# Substitution analysis of a minibinder against a sugar phosphotransferase

The starting design was a 63-residue helical minibinder directed at protein-N(Pi)-phosphohistidine--sugar phosphotransferase from Enterobacteriaceae. All structures and outcomes described here were predicted computationally, and none was tested experimentally.

Target sequence: MVNIVHTRLDDRYIHGQVATGWIPHTQANLVVICNDAVAEDEMRKQLISIAAPEGVGVRYFSVQKTIDVIHQASQKQHILLMADNPLDALKLVENGVPIKELNLGNRAYSTAHDINVYKSYHVNHEEKLALDALVSKGVNVYYALTPNDSKQAYKG

Starting design: MPRLAGFSEYEAHILYQAYSILAQGDPRKRREGKRVLRAWLRENPSLSPEARREARALIEAPQ

Modelled complex:
Amino acid sequence: MVNIVHTRLDDRYIHGQVATGWIPHTQANLVVICNDAVAEDEMRKQLISIAAPEGVGVRYFSVQKTIDVIHQASQKQHILLMADNPLDALKLVENGVPIKELNLGNRAYSTAHDINVYKSYHVNHEEKLALDALVSKGVNVYYALTPNDSKQAYKG
Amino acid sequence: MPRLAGFSEYEAHILYQAYSILAQGDPRKRREGKRVLRAWLRENPSLSPEARREARALIEAPQ
């Protein structure tokens, strides 16, 4: 079975708190970045990869490609799975990707995702429904900025 | 970190990622990040003036 040690929604992907906090804390050795737009953006991939710690691999897949290939990962690969929105996370879960927990990290305000569900995390209405669906499927949805912060459970 | 005012969502994503690299304080990552930002400026002539100014500031920072 694929070893997804942590899943985080974060529109900045690999930044300081991820690079120095979540990656070492979870002992991840592979970051899988699951996003259709990032998968097509070579410049953005280069910047994200530079931020990764030494010895940690980074892979970039569309949502569908993630579904198609993630079960081929070795159990020795300790995967930090990253996406930026709850609709993509729900699609992954509905298609058998074993996400046990979902950490709501960063999603900037915009008119396209203007509902603030906690601190720095913003969604639209459909994404809020997706968070509710993830909870009812048994995913542990919470907010934690760093591994040392108390987890704040998403309650709807 | 740069504020989002005046940037498109795409420009903000690039600039925030570049800022995250530079904040790590690793000289090799700093050089590589600046190289990518220079290529970004060169390959994207339609960037906003605000994004171009911020990218140049990050490239020129002594960090």
């Amino acid at each position: 079975m694929v070893n997804i040690v942590h899943t985080r929604l974060d529109d900045r992907y690999i930044h300081g708190q991820v690079a120095t906090g979540w990656i070492p804390h979870t002992q991840a050795n592979l970051v899988v970045i699951c996003n259709d737009a990032v998968a097509e953006d070579e410049m953005r991939k280069q910047l994200i990869s530079i931020a990764a710690p030494e010895g940690v691999g980074v892979r970039y897949f569309s949502v569908q490609k993630t579904i198609d290939v993630i079960h081929q990962a070795s159990q020795k690969q300790h995967i930090l799975l990253m996406a930026d929105n709850p609709l993509d996370a729900l699609k992954l879960v509905e298609n058998g990707v074993p996400i046990k927990e979902l950490n709501l990290g960063n999603r900037a305000y915009s008119t396209a995702h203007d509902i603030n569900v906690y601190k720095s995390y913003h969604v639209n209405h459909e994404e809020k429904l997706a968070l509710d669906a993830l909870v009812s499927k048994g995913v542990n949805v919470y907010y934690a900025l760093t591994p040392n912060d108390s987890k704040q459970a998403y309650k709807g | 970190m740069p504020r989002l005012a005046g940037f498109s969502e795409y420009e903000a994503h690039i600039l925030y990622q570049a800022y995250s690299i530079l904040a790590q304080g690793d000289p090799r990552k700093r050089r590589e990040g600046k190289r990518v930002l220079r290529a970004w400026l060169r390959e994207n002539p339609s960037l906003s003036p605000e994004a171009r100014r911020e990218a140049r500031a990050l490239i020129e920072a002594p960090q």

The binder laid its first two helices against a target helix exposing a hydrophobic strip of M43, L47, I48, I50 and A51. Binder I14, Q17 and I21 met this strip from helix 1, and K29, E32, V36 and W40 met it from helix 2. Around it, binder H13 hydrogen-bonded to target R44, while Y16 and S20 rested against target loop residues R12 and H15, respectively. Binder Q24 and K29 hydrogen-bonded to the target backbone at A51 and A52, and binder R28 formed a salt bridge with target E54.

Each variant was made from, and compared with, the best design at that point, termed the template. Substitutions always refer to the binder.

## R35->Q and V36->L

Predicted target affinity for this variant was lower than for the template. In helix 2, V36 lay against target M43, Q46 and L47, and the longer leucine reached target I50 as well. R35 had only grazed target Q46, and glutamine made no lasting contact. The wider reach brought no net benefit, possibly because leucine fitted the space less well, although the two substitutions were not separated.

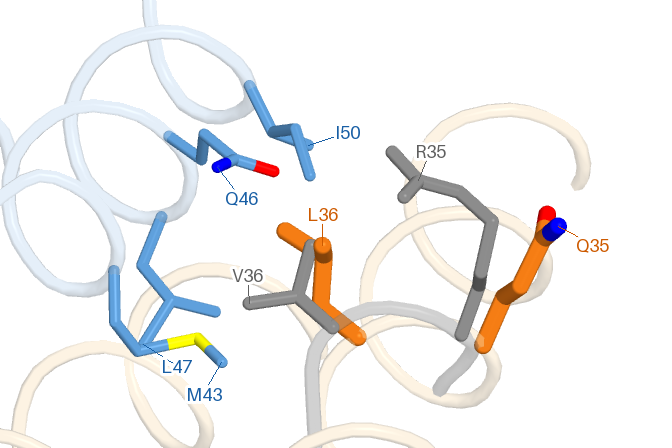
V36->L and R35->Q beside target M43, Q46, L47 and I50, with old side chains in gray, new ones in orange and target residues in blue. In every panel, a dashed line is a polar contact in that particular model; the text goes by what most predictions agree on, which may be fewer bonds.

## V36->Q and E43->F

This variant was predicted to engage the target less strongly than the template did. Glutamine retained the contacts of valine with target M43, Q46 and L47, but placed an amide in largely nonpolar surroundings, where shedding water can be costly. Farther along helix 2, binder E43 had brushed target M43, whereas phenylalanine found no stable partner. Either change could have caused the decline.

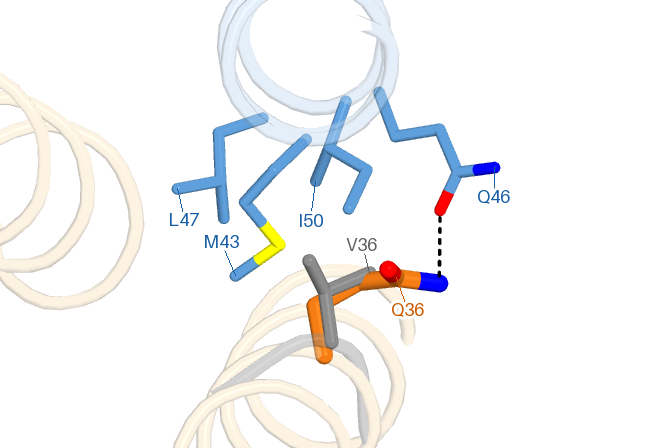
V36->Q with target M43, Q46, L47 and I50.

## I21->V

The modelled effect of I21->V was improved target engagement, and the variant became the template. Valine, one carbon smaller than isoleucine, preserved the helix 1 contacts with target L47, I50 and A51. Nearby, target L47 exchanged its contact with binder I14 for one with binder A18. The smaller side chain may have let helix 1 settle more comfortably on the strip while keeping the site hydrophobic.

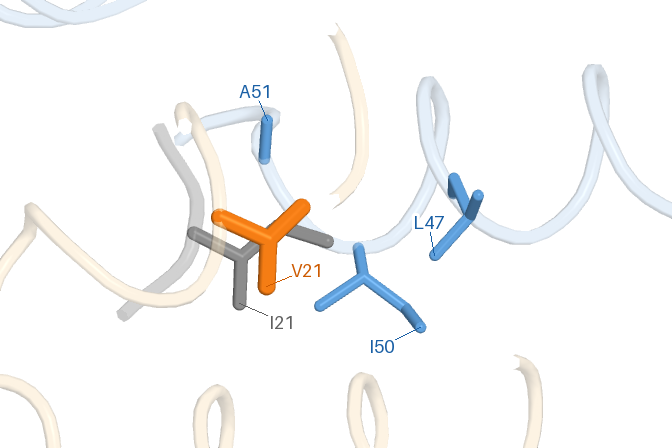
I21->V with target L47, I50 and A51.

## H13->M and V21->I

Computed affinity was lower than that of the template. Methionine at position 13 still lay against target R44 but lacked the hydrogen bond made by histidine. Restoring isoleucine shifted target L47 back from binder A18 to binder I14, and binder V36 regained contact with target M43. Because this reversal undid a favorable substitution, the cost of losing the hydrogen bond could not be judged separately.

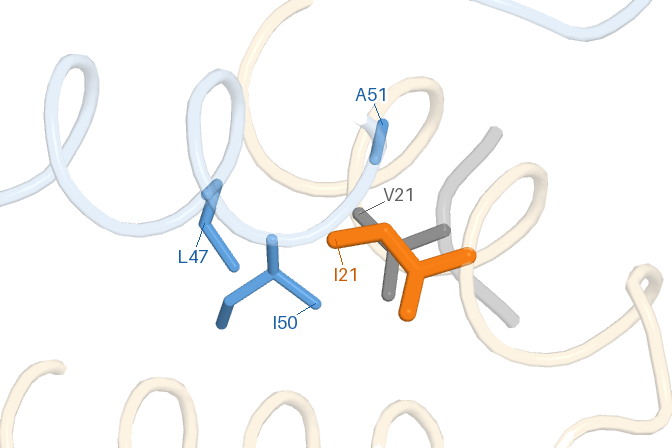
V21->I with target L47, I50 and A51.

## V36->P and E43->F

The variant was expected to engage the target far less strongly than the template did. Proline touched target Q46 and L47, as valine had, and also target M43. Phenylalanine lost the packing that binder E43 made against target M43 in this template. Proline lacks the backbone amide hydrogen needed within a helix, so strain in helix 2 was a plausible contributor, although it was not tested alone.

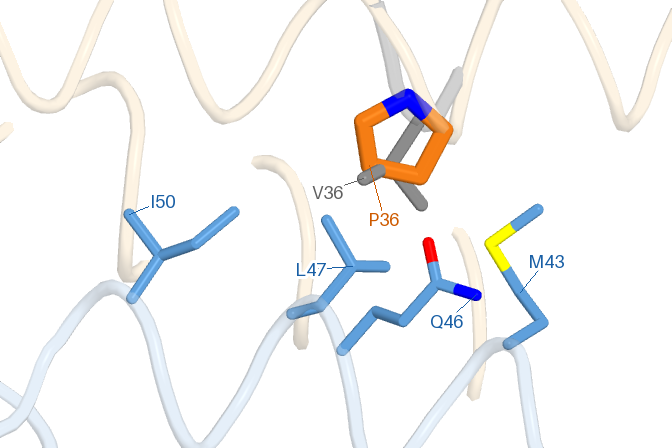
V36->P with target M43, Q46, L47 and I50.

## R35->S

R35->S left predicted engagement comparable to that of the template, which was retained. Arginine had made only glancing contact with target Q46, and serine made none that persisted. Removing both length and positive charge with so little effect suggested that this side chain contributed little to the interface.

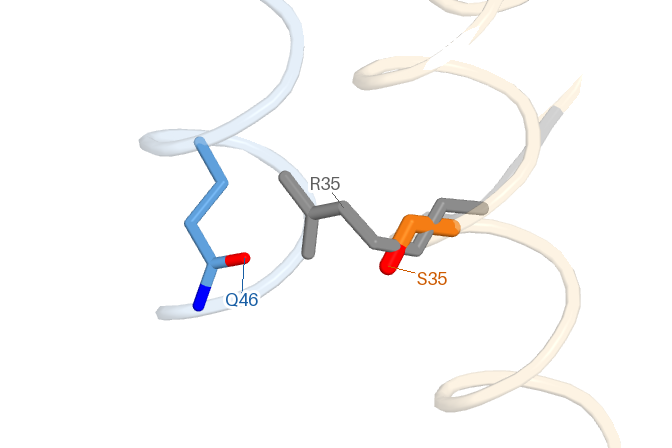
R35->S with target Q46.

## Y10->K and E32->D

Predicted affinity was similar to the template's, and neither substitution was kept. Lysine at position 10 of helix 1 could in principle have paired with target D41, but like tyrosine it only skimmed that residue. Aspartate at position 32 preserved both the charge of glutamate and its contact with target I50. Binder I14 regained contact with target L47 without evident benefit.

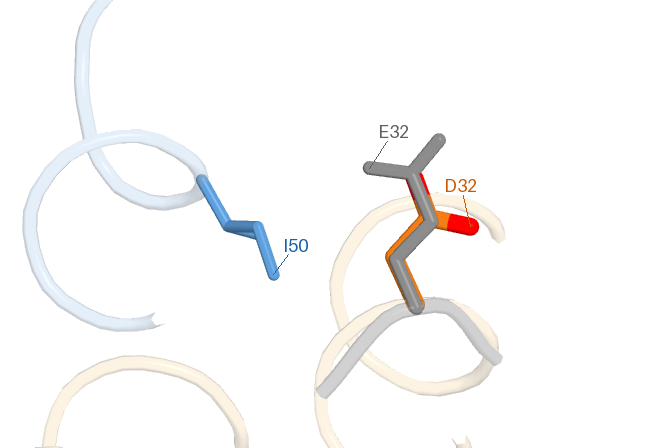
E32->D with target I50.

## Y16->L and Q17->W

This variant was predicted to engage the target far less strongly than the template did. In the template, Y16 rested on target R12, and Q17 on target L47 and I48. The variant could not be placed reliably on the target, so its contacts offered no explanation. The bulky indole may have been too large for position 17, but a contribution from leucine could not be excluded.

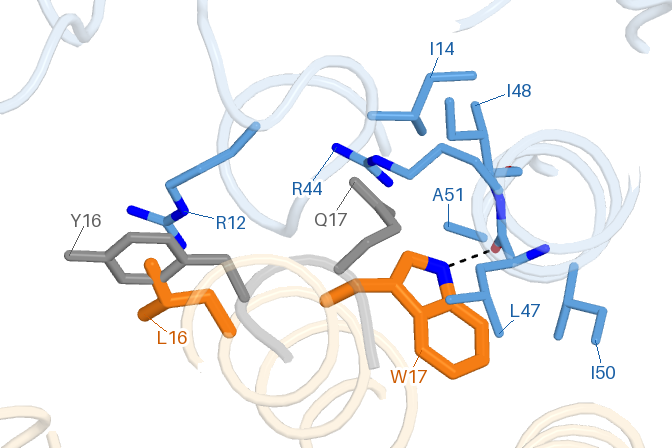
Q17->W and Y16->L with target residues including R12, R44, L47 and I48.

## Q17->R and R35->D

The computed effect of this pair was a large reduction in engagement. Arginine at position 17 kept the contacts with target L47 and I48, hydrogen-bonded to the backbone of target R12, and lay against target R12 and R44. Aspartate at position 35 had no persistent partner.

Elsewhere, binder S20 lost target H15, V21 lost target A51, and Q24 traded its backbone hydrogen bond to target A51 for simple packing. A long cation beside two target arginines may have displaced helix 1, although the aspartate could also have mattered.

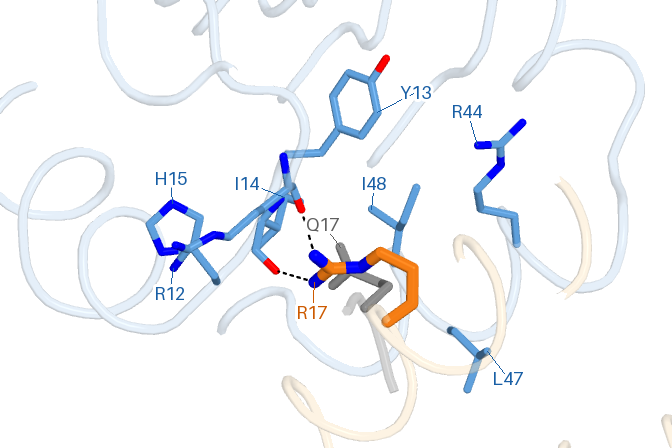
Q17->R with target residues including R12, H15, R44, L47 and I48.

## A5->R and Y10->S

Modelled affinity was similar to that of the template, which stayed in place. Loop position 5 made no sustained target contact as either alanine or arginine, and serine gave up the marginal contact of Y10 with target D41. Binder I14 gained target L47, while Y16 lost target R12 and V21 lost target A51. Both substituted positions appeared peripheral.

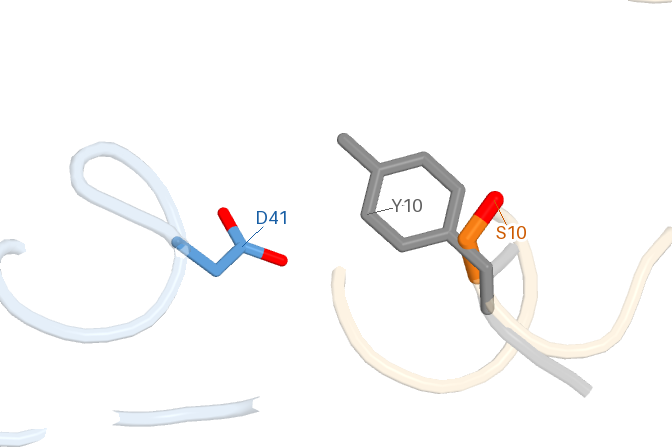
Y10->S with target D41.

## Y16->P and E43->M

The variant was expected to bind far less strongly than the template. Proline still touched target R12, while methionine at binder position 43 made only slight contact with target M43, where glutamate had packed. Binder I14 and V36 gained contacts with target L47 and M43, respectively. These modest shifts did not explain so large a loss, and destabilization of helix 1 by proline seemed a likelier cause.

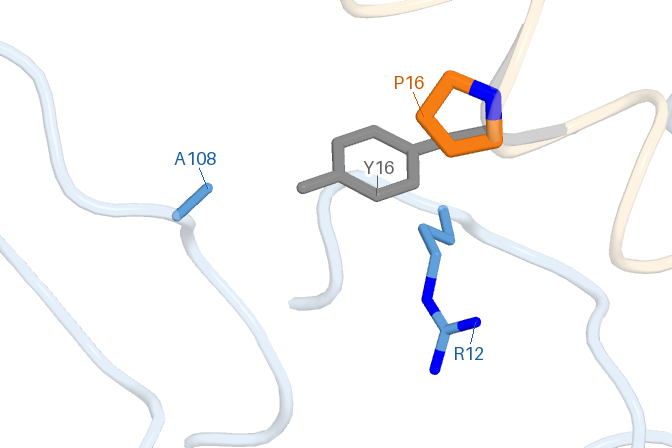
Y16->P with target R12 and A108.

## S20->D and Q24->M

Together these substitutions improved predicted engagement, and both were carried forward. Aspartate kept the contact of S20 with target H15 and added a salt bridge to target R12. Methionine replaced the hydrogen bond from Q24 to the backbone of target A51 with packing against that residue, which binder V21 no longer touched. An acid facing an arginine and a nonpolar chain facing an alanine were both chemically reasonable, but their shares of the gain were not resolved.

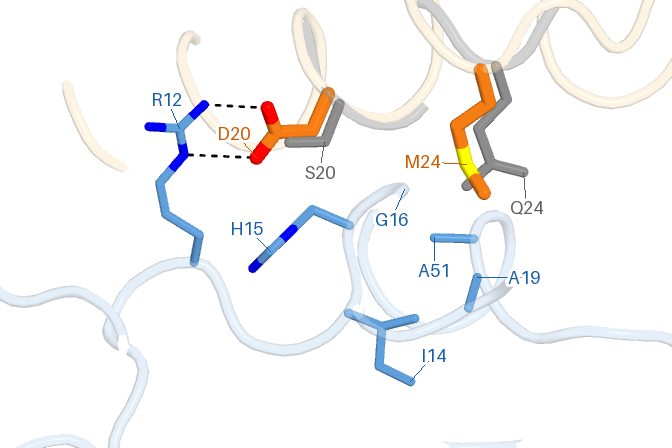
S20->D and Q24->M with target residues including R12, H15 and A51.

## Y16->Q and Q17->N

Predicted affinity was higher than the template's, and this variant replaced it. Glutamine at position 16 lay against target R12, as tyrosine had. In the preceding template, Q17 hydrogen-bonded to the backbone of target R12 and touched target L47 and I48. The shorter asparagine gave up I48, kept the other two interactions and added a hydrogen bond to target R44. Binder K29 also gained a hydrogen bond to the backbone of target I50.

A compact, neutral amide may suit this site, consistent with the poor results of the variants carrying tryptophan or arginine there. Position 17 was never changed alone, however.

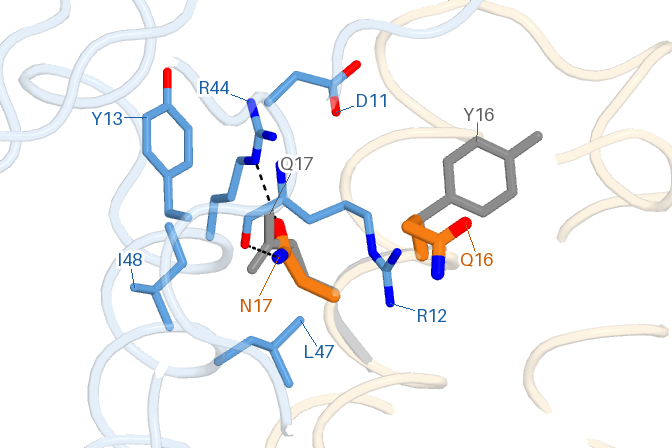
Q17->N and Y16->Q with target residues including R12, R44, L47 and I48.

## A39->S

The A39->S variant was predicted to engage the target about as strongly as the template did, and was not adopted. Alanine in helix 2 had scarcely reached target M43, whereas serine sat against it. A small polar group probably had little to gain from meeting a methionine side chain.

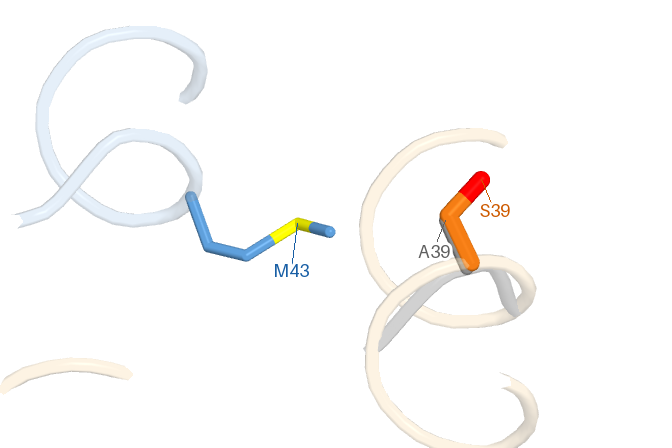
A39->S with target M43.

## A39->R

With A39->R, computed engagement remained comparable, and the template was unchanged. Arginine made fuller contact with target M43 than alanine had. Its aliphatic stem can lie along a nonpolar surface, but the cost of ordering such a flexible chain may have offset any gain.

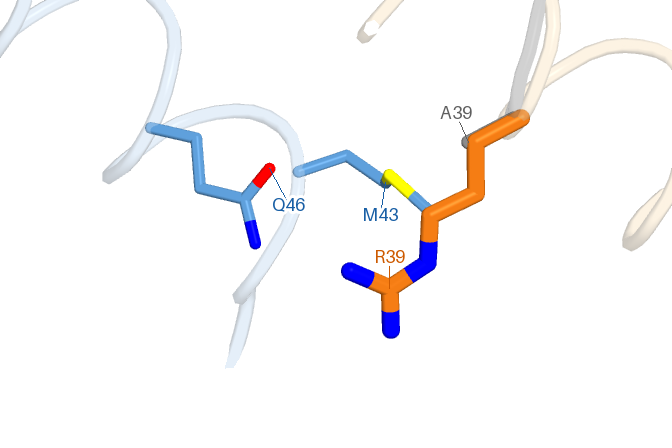
A39->R with target M43 and Q46.

## A39->R and E54->Q

Expected affinity was similar to the template's, so neither substitution was retained. Here arginine both lay against target M43 and hydrogen-bonded to target Q46, a bond unavailable to the alanine side chain. Binder position 54, in helix 3, had no stable target contact before or after. The added bond may have been worth little in competition with water.

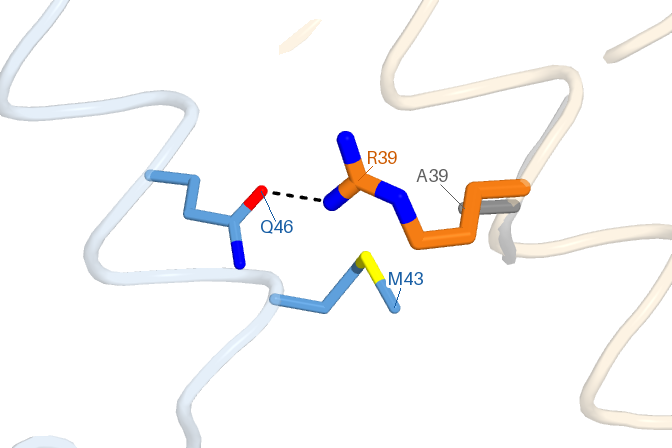
A39->R alongside target M43 and Q46.

## A39->R and Q63->V

This variant was modelled as engaging the target about as strongly as the template, which was again kept. Arginine packed against target M43, this time without the bond to target Q46, suggesting that the bond was easily lost. The binder's terminal residue made no lasting target contact as glutamine or valine.

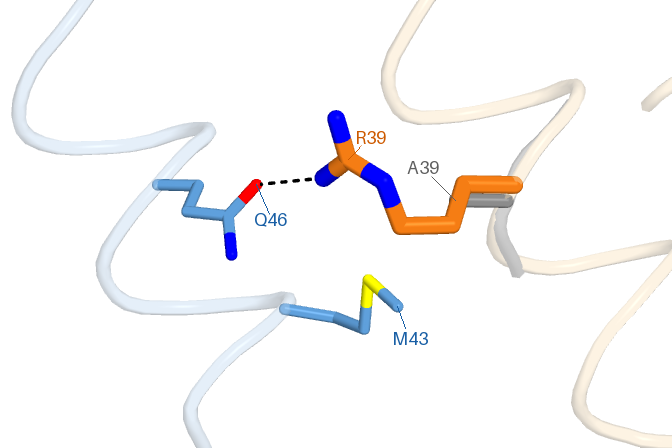
A39->R near target M43 and Q46.

## Final design and target preferences

The best design overall carried Y16->Q, Q17->N, S20->D, I21->V and Q24->M, all in helix 1. It was predicted to bind far better than the starting design, and its interface was modelled with confidence.

Final design: MPRLAGFSEYEAHILQNAYDVLAMGDPRKRREGKRVLRAWLRENPSLSPEARREARALIEAPQ

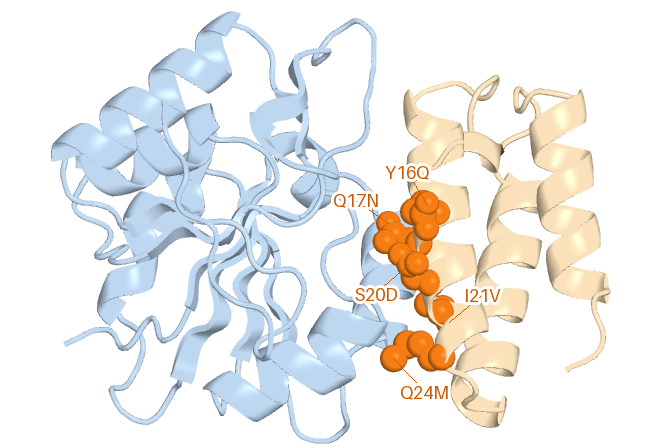
The final complex, with the target in pale blue, the binder in pale orange and side chains that differ from the start as orange spheres.

The predictions favored covering the target's hydrophobic strip mostly with nonpolar side chains, kept small at the center. Binder A18, V21 and V36 surrounded target L47, with V21 also meeting target I50 and M24 meeting target A51. Binder I14, W40 and E43 covered target M43, and K29 and E32 lay against target I50.

Around the strip, they favored neutral hydrogen-bonding groups and an acid opposite the target's arginines. Binder H13 and N17 bonded to target R44, N17 also bonded to the backbone of target R12, and Q16 and D20 met that arginine through packing and a salt bridge, respectively. Binder K29 bonded to the target backbone from I50 to A52.

The predictions disfavored variants with proline in either interface helix, tryptophan or arginine at binder position 17, or leucine or glutamine at position 36, although each was tested with a second substitution. Changes at binder positions 5, 10, 35, 54 and 63 offered no predicted gain, nor did extra contacts from position 39. The computed preference was thus for side chains of suitable size and polarity along the existing interface.